# Reading an antibody interface with ribonuclease VapC

How does an antibody grip a surface that is both acidic and oily? That is the problem at this largely helical site on ribonuclease VapC, where aspartates and glutamates lie beside leucines and other nonpolar residues. Burying a carboxylate means replacing the water around it, while covering a nonpolar patch calls for a matching shape. Everything said here about binding, structures and outcomes alike, is computed rather than measured.

Here is the target: MPADIAFDSNMVLYLLSTEEAKAETAARLLSQKGVVSVQVLNEVSNVMRRKWQMDWEEIDDFLQALMPVCIIRPLTLSVHRLGLDLARRHHFSIYDAMIVAAAIDSGCRVLYSEDMQHGFTVESLQIINPFHA

And here is the starting antibody Fv: VH: QVELVQSGAEVKKPGESLKISCKGSGYTFDLYYIGWVRQAPGKGLEWMGIIFPGRGNTRYSPSFQGQVTISADKSISTAYLQWSSLKASDTAMYYCARILLPTRGGIFDYWGQGTLVTVSS VL: DIALTQPASVSGSPGQSITISCTGTSSDFGPFNYVSWYQQHPGKAPKLMIYEYSKRASGVSNRFSGSKSGNTASLTISGLQAEDEADYYCSSSDTSGYYIVFGGGTKLTVL

Folding the sequences together gives this model.
């Protein structure tokens, strides 16, 4: 089972959304056991804690249940260095660059993201907004 | 489609045990809380408790702590509500519901059809 | 614990707007305890209408709106229609999410 697809933070967050169509799309894509980097876990945790005011037990419940559904990839120094190079060359934010770098390092062909530019290609990775009309 | 399907109506006598079920489909069952809600005849909704099937942890309303057991079998995407000894006052409609965010007022976004439990001598 | 008070009944005529209140105690219903609203037709399961005070659930008509003022949440139904006749419940939780409570319910009659 090669890691073919990766997910940005909003894809994971849509699992907890009442927007039925986006939640269904996110659930269907995440069921394909794609890559979620530790940077995504950090961003999801921050949203859950700061924006949604979830308590730590709820955050821990969700994240621990998510891990076996996904392929979790660490942020190594080599991924971080690739991420800084991508940020410089393509004007990604630092956090987006880390997500892209982790996807590239994992050999993914697709990164699903609502917020990055739909159709943009970086090396062998294509960024796709699955909600793009 | 997210769907919660509950077991059928039950007619029981006081002192008997009962376990009713709530099967989830169309979503990743392990990632969401399931809550149980009682509605006695002609009465309002009462929250009984919740379970997070991904870890099996539960929280109970103080009114129901020690009165019922909430459990789940995530391998078959099913949550349970169980009594060891039914009372006539347990006669009610029982709903399961998926809870998206318990700390934000309880967002019960999908509900089962309900299980009517009748307990009479 | 949290207690939520709703009027027992509310009525209105087709085309009117009506408002259903949900009032918590000041000690239990704090500024961060969000409120959800549910519609229940006879013999049917409740349906989520509004969450986080004012956000409409997927597929809910824009005739339904929610608001908050102080320790009171409100559900407003504009352009009242016969199918709006149902029981309406609010819910809330403490800040930890340990305790979730429903209001006593409000029967809406459309005359």
């Amino acid at each position: 089972m090669p890691a073919d697809i990766a997910f940005d933070s909003n894809m994971v967050l849509y699992l907890l959304s009442t927007e039925e169509a986006k939640a269904e799309t996110a659930a269907r894509l995440l069921s394909q056991k794609g890559v979620v980097s530790v940077q995504v876990l950090n961003e999801v945790s921050n949203v859950m804690r700061r924006k949604w005011q979830m308590d730590w037990e709820e955050i821990d419940d969700f994240l621990q249940a998510l891990m076996p559904v996904c392929i979790i990839r660490p942020l190594t120094l080599s991924v971080h260095r690739l991420g800084l190079d991508l940020a410089r060359r393509h004007h990604f934010s630092i956090y987006d660059a880390m997500i892209v770098a982790a996807a590239i390092d994992s050999g993914c062909r697709v990164l699903y993201s609502e917020d990055m530019q739909h159709g943009f290609t970086v090396e062998s990775l294509q960024i796709i907004n699955p909600f793009h009309a | 489609q997210v769907e919660l399907v509950q077991s059928g109506a039950e007619v029981k006598k006081p002192g008997e045990s009962l376990k009713i079920s709530c099967k989830g489909s169309g979503y990743t069952f392990d990632l969401y809380y399931i809550g149980w809600v009682r509605q006695a005849p002609g009465k309002g909704l009462e929250w009984m408790g919740i379970i997070f099937p991904g870890r099996g942890n539960t929280r109970y309303s103080p009114s129901f702590q020690g009165q019922v057991t909430i459990s789940a079998d995530k391998s078959i995407s099913t949550a349970y509500l169980q009594w060891s000894s039914l009372k006539a006052s347990d006669t009610a409609m029982y709903y399961c519901a998926r809870i998206l965010l318990p700390t934000r007022g309880g967002i019960f976004d999908y509900w089962g059809q309900g299980t009517l439990v009748t307990v009479s001598s | 614990d949290i207690a939520l008070t709703q009027p027992a009944s509310v009525s209105g005529s087709p085309g009117q707007s009506i408002t259903i209140s949900c009032t918590g105690t000041s000690s239990d219903f704090g500024p961060f305890n969000y409120v959800s609203w549910y519609q229940q037709h006879p013999g049917k399961a409740p349906k989520l209408m509004i969450y986080e005070y004012s956000k409409r659930a997927s597929g809910v008509s824009n005739r339904f709106s929610g608001s908050k003022s102080g320790n009171t949440a409100s559900l407003t139904i504009s352009g009242l229609q016969a199918e709006d006749e149902a029981d309406y419940y609010c819910s809330s939780s403490d800040t930890s999410g340990y305790y979730i409570v429903f209001g006593g319910g409000t029967k809406l009659t459309v005359l």

Numbering runs sequentially along each chain, without an antibody scheme. Antibody residues are labelled heavy or light, and unlabelled residues belong to VapC. We compare each design with the template, the best design so far, on which its edit is made.

## Heavy Tyr33Lys

We begin in CDR-H1, putting lysine in place of heavy Tyr33, which rests against Glu58 and hydrogen-bonds to Asp61. The edit is predicted to impair binding, and we keep the starting template. No reliable bound structure emerges, so we can only infer that a flexible positive charge is a poor substitute for the ring and its hydroxyl, even beside acids.

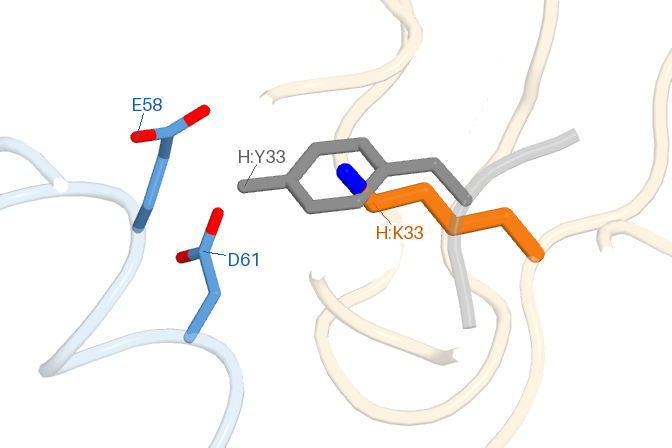
Heavy Tyr33Lys beside Glu58 and Asp61, with the old side chain gray, the new one orange and target residues blue. Only one of the repeated predictions is pictured each time, with dashes for its possible hydrogen bonds; the text follows the consensus of the predictions, so the two can differ.

## Heavy Leu31Phe

In the same loop, heavy Leu31 lies on a nonpolar patch formed by Phe62, Ala65 and Leu66. With phenylalanine here, predicted affinity is lower, so the template stands. The model cannot place this antibody with confidence. Perhaps a broad, rigid ring fits the patch less well than a branched leucine.

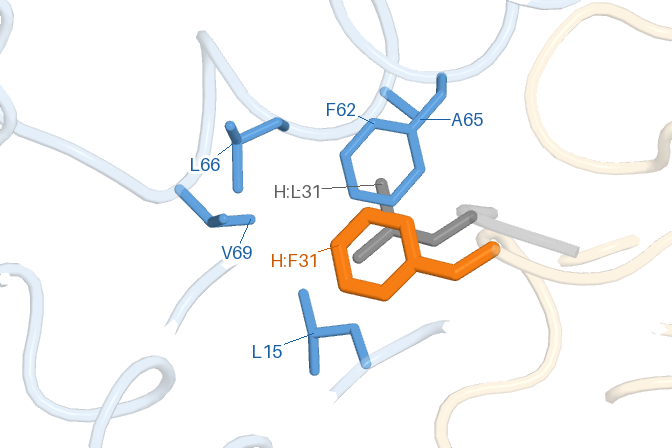
Heavy Leu31Phe with the target's Leu15, Phe62, Ala65, Leu66 and Val69.

## Heavy Thr103Gln

Now look at CDR-H3, where heavy Thr103 both touches and hydrogen-bonds to Glu58, with its backbone also taking part. The glutamine design is less likely to bind, by the model, and is set aside. Its binding geometry is uncertain. Glutamine can form hydrogen bonds too, so its extra length is the more plausible problem.

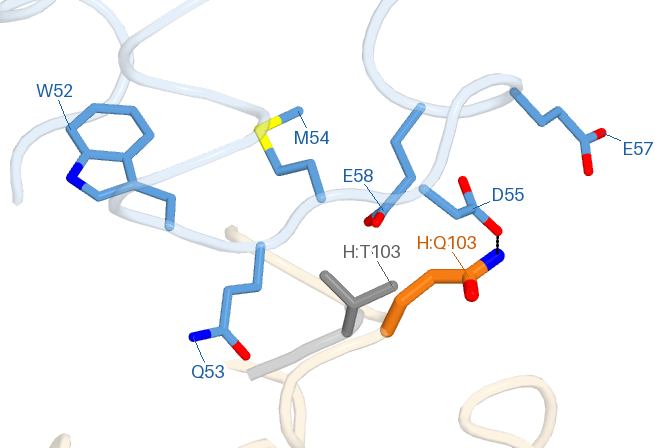
Heavy Thr103Gln with the target's Trp52, Met54, Asp55 and Glu58.

## Light Tyr98Glu

Over in CDR-L3, light Tyr98 only grazes Glu57. When it becomes glutamate, the modelled interface deteriorates, and the edit is dropped. We have no dependable structure to inspect, but repulsion between the new carboxylate and this acidic part of VapC is a reasonable inference.

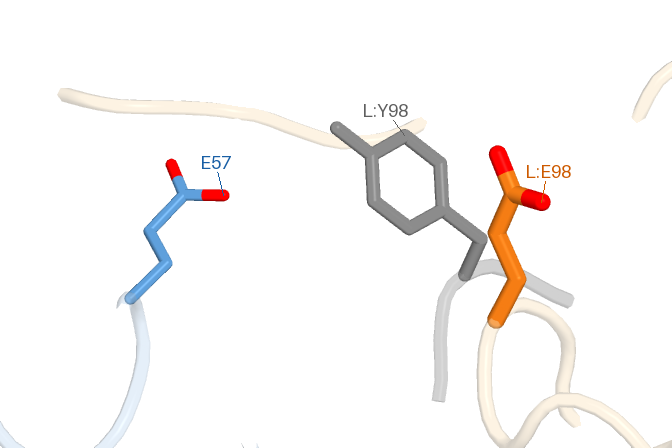
Light Tyr98Glu near the target's Glu57.

## Light Tyr98Lys

Take that same tyrosine at the fringe of Glu57 and make it lysine. Predicted affinity is higher, and this design becomes the template. Light Lys98 merely brushes Asp55, so direct contact explains little. Taken with the glutamate result, this suggests longer-range attraction to an acidic surface, which needs no salt bridge.

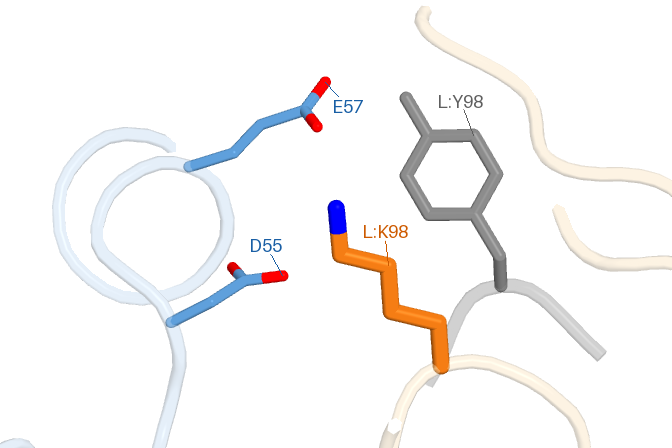
Light Tyr98Lys near the target's Asp55 and Glu57.

## Heavy Arg55Glu

In CDR-H2, heavy Arg55 forms salt bridges with Asp60 and Asp61 and leans on Asp61 and Gln64. Swapping it for glutamate is predicted to impair binding severely, so arginine stays. The model finds no convincing way to seat this design. Reversing the charge presumably removes the salt bridges and puts repulsion in their place.

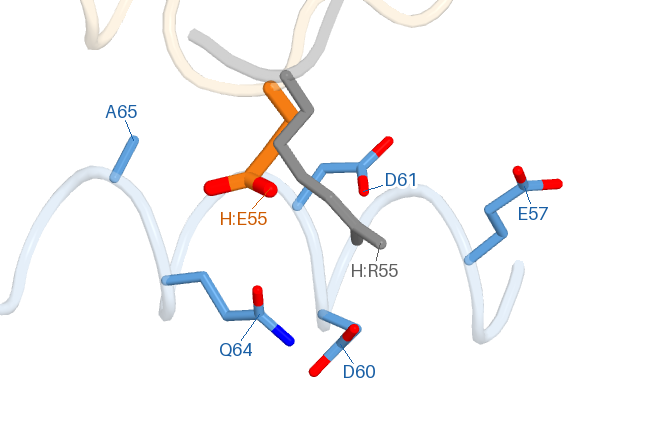
Heavy Arg55Glu with the target's Asp60, Asp61 and Gln64.

## Heavy Thr103Val

Back in CDR-H3, valine replaces heavy Thr103, which touches and hydrogen-bonds to Glu58. Predicted affinity is about the same, and the template is unchanged.

Valine has threonine's shape without its hydroxyl, yet it still lies against Glu58 and bonds to it through the backbone. Its neighbours shift: heavy Leu101 trades Trp52 for Glu58, heavy Pro102 trades Glu58 for Trp52 and Met54, and heavy Arg104 stops resting on Trp52. The hydroxyl seems dispensable in a side chain of this size.

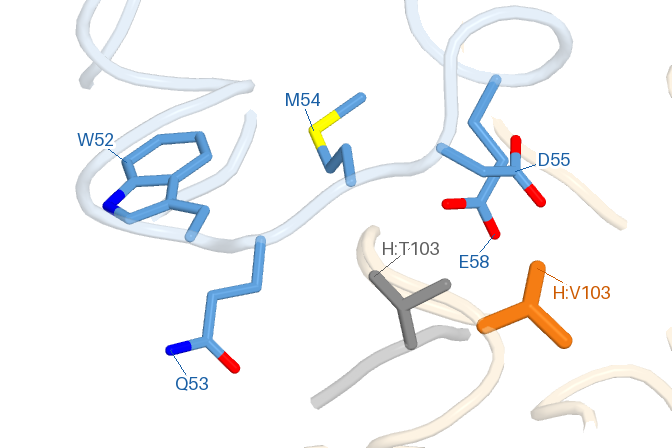
Heavy Thr103Val with the target's Trp52, Met54, Asp55 and Glu58.

## Heavy Tyr110His

At the end of CDR-H3, heavy Tyr110 hydrogen-bonds to Glu20. With histidine there, the modelled interface holds roughly steady, and the template keeps tyrosine. Histidine bonds to Glu20 as well, which suggests that either polar ring can do this job.

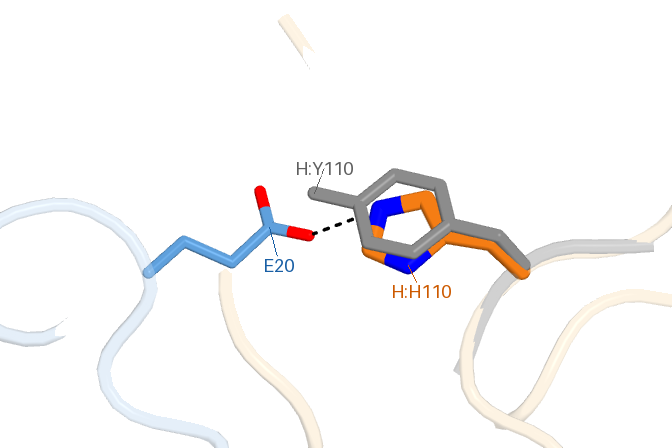
Heavy Tyr110His beside the target's Glu20.

## Heavy Leu100Tyr

Near the start of that loop, heavy Leu100 sits against Leu16 and Thr18. A tyrosine here makes the antibody far less likely to bind, by the model, and we retain leucine. The bound arrangement is unresolved, but a longer ring with a polar tip may be hard to accommodate in leucine's space.

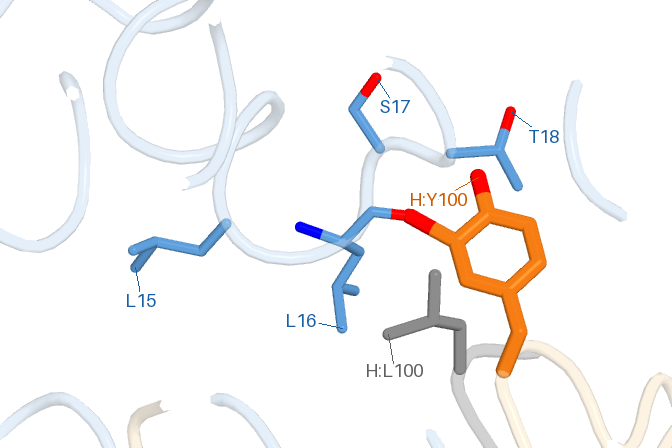
Heavy Leu100Tyr with the target's Leu15, Leu16, Ser17 and Thr18.

## Heavy Thr103Ser

We return to heavy Thr103, with its contact and hydrogen bond to Glu58, and substitute serine. The modelled interface improves, and serine joins light Lys98 in the template.

Heavy Ser103 bonds to Glu58 through both side chain and backbone, and it settles against Asp55. Elsewhere, heavy Ile107 picks up Thr18 as heavy Leu100 lets it go, while heavy Tyr32 loses contact with Leu16 and heavy Leu101 with Trp52. Consider the series: longer glutamine ranks lower, similarly sized valine ties, and smaller serine ranks higher. Less bulk probably lets the loop sit more comfortably.

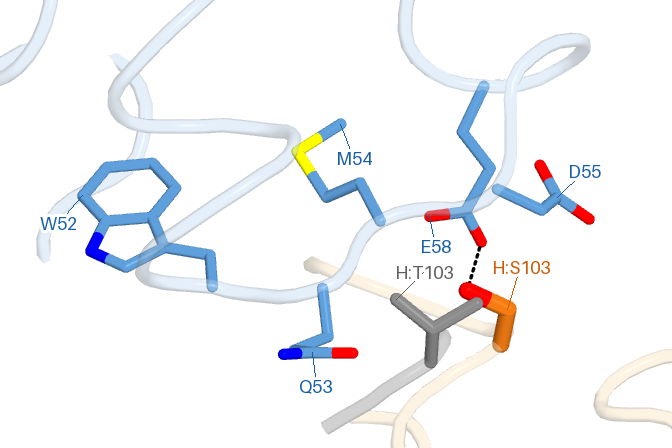
Heavy Thr103Ser with the target's Trp52, Met54, Asp55 and Glu58.

## Heavy Leu31His

In this template, heavy Leu31 of CDR-H1 contacts Ala65 and Leu66. Change it to histidine, and predicted affinity is much lower, so the edit goes no further. No trustworthy complex is predicted. A polar ring would plausibly give up water on this oily patch without finding a hydrogen-bond partner.

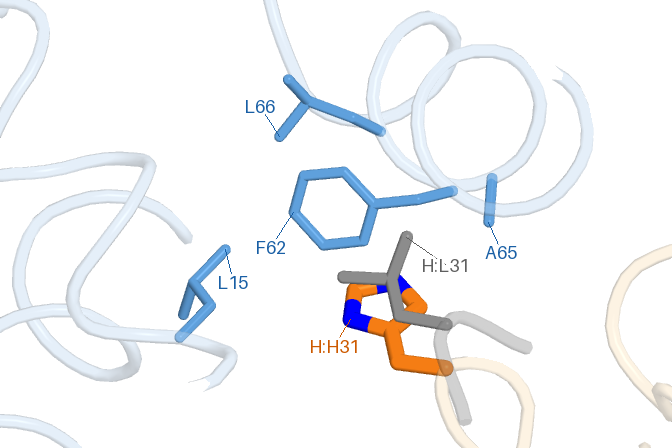
Heavy Leu31His with the target's Leu15, Phe62, Ala65 and Leu66.

## Heavy Phe52Lys

In CDR-H2, lysine replaces heavy Phe52, whose ring covers Asp61 and Ala65. The modelled interface deteriorates sharply, and phenylalanine stays.

The lysine touches Asp61 and hydrogen-bonds to its backbone, but forms no salt bridge. The Ala65 contact disappears, as do those of heavy Arg55 with Gln64 and heavy Ser103 with Asp55. This position appears to need a broad nonpolar face against the helix, despite the nearby acid.

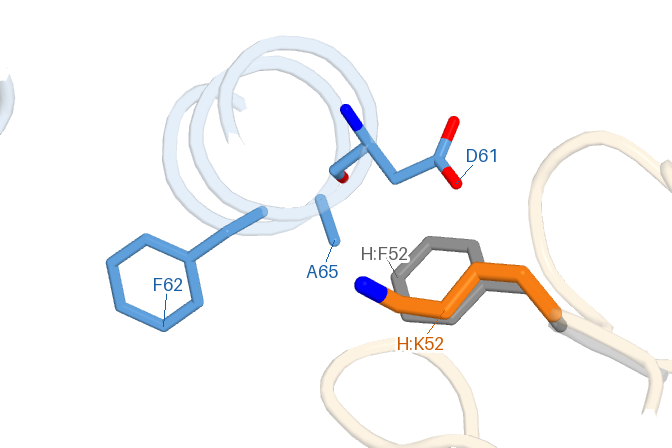
Heavy Phe52Lys with the target's Asp61, Phe62 and Ala65.

## Heavy Thr28Ile

Heavy Thr28, in CDR-H1, scarcely reaches Val69. Making it isoleucine is predicted to improve binding, and we carry this design forward as the template. Heavy Ile28 makes full contact with Val69, and heavy Leu31 regains Phe62. The larger, nonpolar side chain likely extends the loop's coverage of the hydrophobic patch.

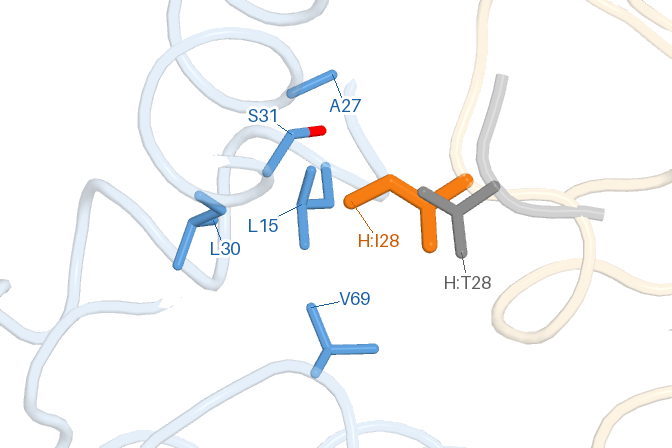
Heavy Thr28Ile with the target's Ala27, Leu30, Ser31 and Val69.

## Heavy Leu31Tyr

Heavy Leu31 now meets Phe62, Ala65 and Leu66, and this design puts tyrosine in its place. It is less likely to bind, by the model, so leucine remains.

The ring keeps Phe62 and Ala65 and reaches Leu15, but gives up Leu66. Heavy Ile28 comes off Val69, heavy Leu100 comes off Leu16, and heavy Ser103 loses a hydrogen bond to the Asp55 backbone. Making room for the ring seems to disturb contacts well beyond it.

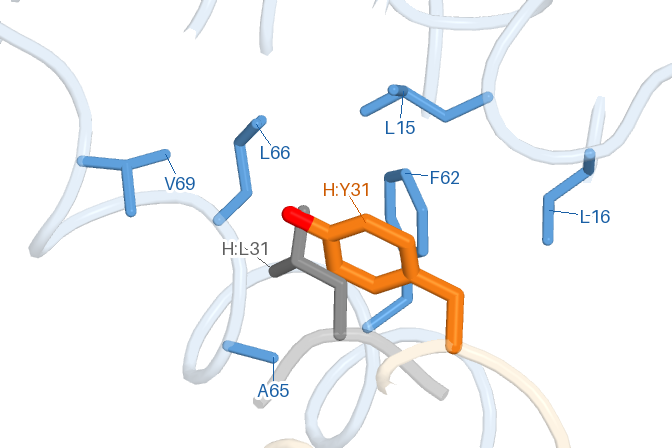
Heavy Leu31Tyr with the target's Leu15, Leu16, Phe62, Ala65, Leu66 and Val69.

## Heavy Leu31Phe on the current template

Phenylalanine again replaces heavy Leu31 on Phe62, Ala65 and Leu66, this time with heavy Ile28 nearby. Predicted affinity is far lower, and the template stands.

The ring contacts Leu15, Ala65, Leu66 and Val69, but misses Phe62, and heavy Ile28 loses Val69. The two side chains may compete for space. Every ring tried here ranks below leucine, though the contacts do not explain why this one costs more than tyrosine.

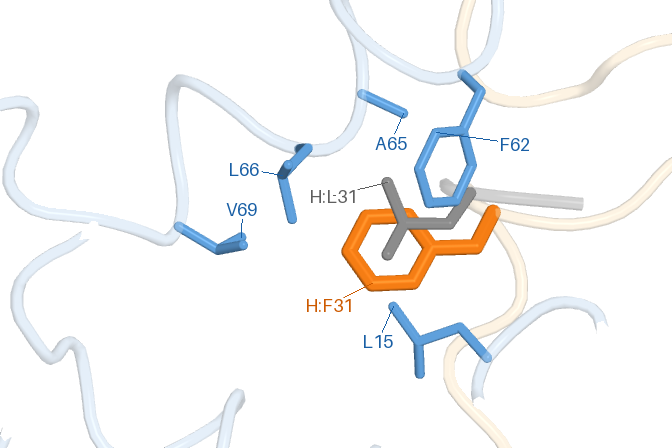
Heavy Leu31Phe among the target's Leu15, Phe62, Ala65, Leu66 and Val69.

## Light Phe32Gln

In CDR-L1, light Phe32 rests on Gln53. Replacing it with glutamine leaves predicted affinity essentially unchanged, and the edit is not carried forward. Glutamine makes the same contact, so an aromatic ring appears unnecessary against this polar loop residue.

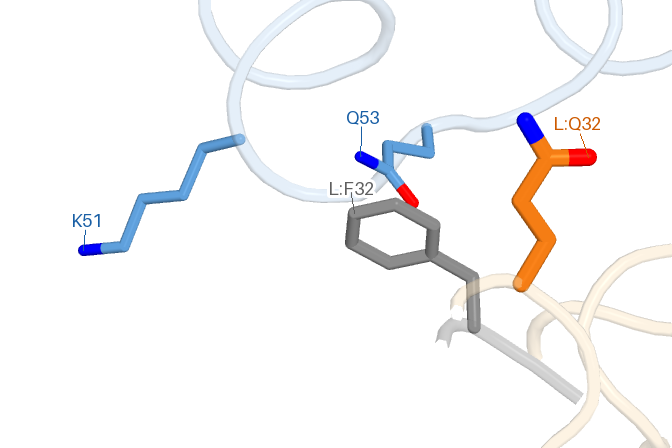
Light Phe32Gln with the target's Lys51 and Gln53.

## Heavy Ile107Val

Heavy Ile107 in CDR-H3 lies against Thr18, and valine shortens it by one carbon. By the model, this design is about as likely to bind, so we keep the template. Valine only skims Thr18, suggesting that close contact here contributes little.

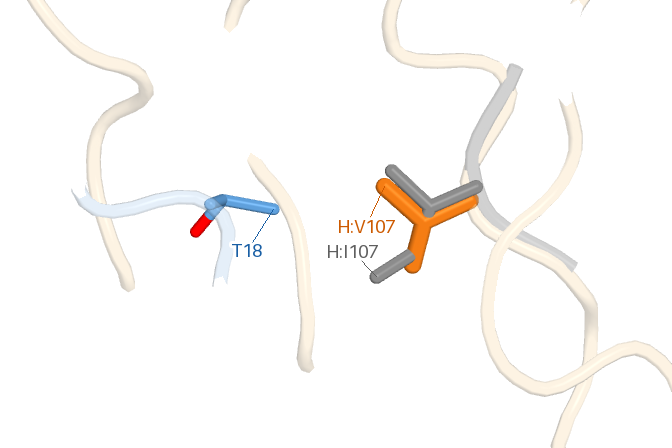
Heavy Ile107Val beside the target's Thr18.

## Heavy Thr28Ile/Thr103Ser with light Tyr98Lys

The best design overall combines heavy Thr28Ile/Thr103Ser with light Tyr98Lys. Its predicted affinity is far higher than that of the start, and its interface is modelled with confidence.

Here is its sequence: VH: QVELVQSGAEVKKPGESLKISCKGSGYIFDLYYIGWVRQAPGKGLEWMGIIFPGRGNTRYSPSFQGQVTISADKSISTAYLQWSSLKASDTAMYYCARILLPSRGGIFDYWGQGTLVTVSS VL: DIALTQPASVSGSPGQSITISCTGTSSDFGPFNYVSWYQQHPGKAPKLMIYEYSKRASGVSNRFSGSKSGNTASLTISGLQAEDEADYYCSSSDTSGKYIVFGGGTKLTVL

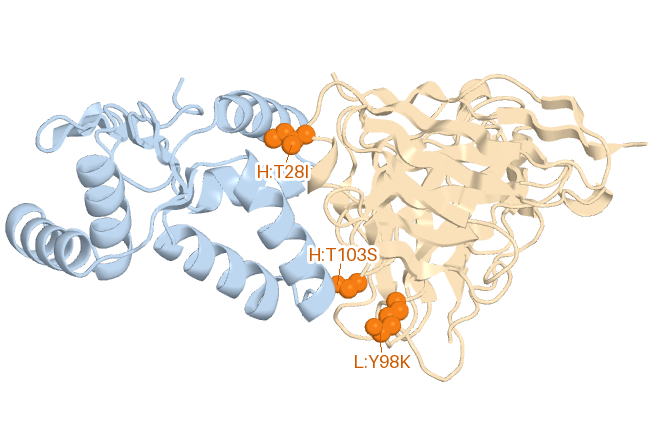
The whole final complex, with VapC pale blue, the antibody pale orange and the side chains that differ from the start as orange spheres.

## What VapC wants from a binder

On the nonpolar surface, the predictions favor branched aliphatic side chains: heavy Ile28 on Val69, heavy Leu31 on Phe62, Ala65 and Leu66, and heavy Leu100 on Leu16. They disfavor every ring tried in place of those leucines.

Along the acidic stretch, they favor positive charge in particular places, with heavy Arg55 pairing with Asp60 and Asp61 and light Lys98 near Asp55. Heavy Arg59 also pairs with Glu57, though no edit tests it. Heavy Tyr33 and heavy Phe52 do better as aromatics than as lysines, and heavy position 103 does best with a small serine bonded to Glu58. There is more latitude at heavy 107, heavy 110 and light 32, where the substitutions tried make little predicted difference.

So, by these predictions, avoid acids facing the target's acids, extra bulk at heavy 31, 100 and 103, and trading a well-seated ring for a lysine simply because a carboxylate is close.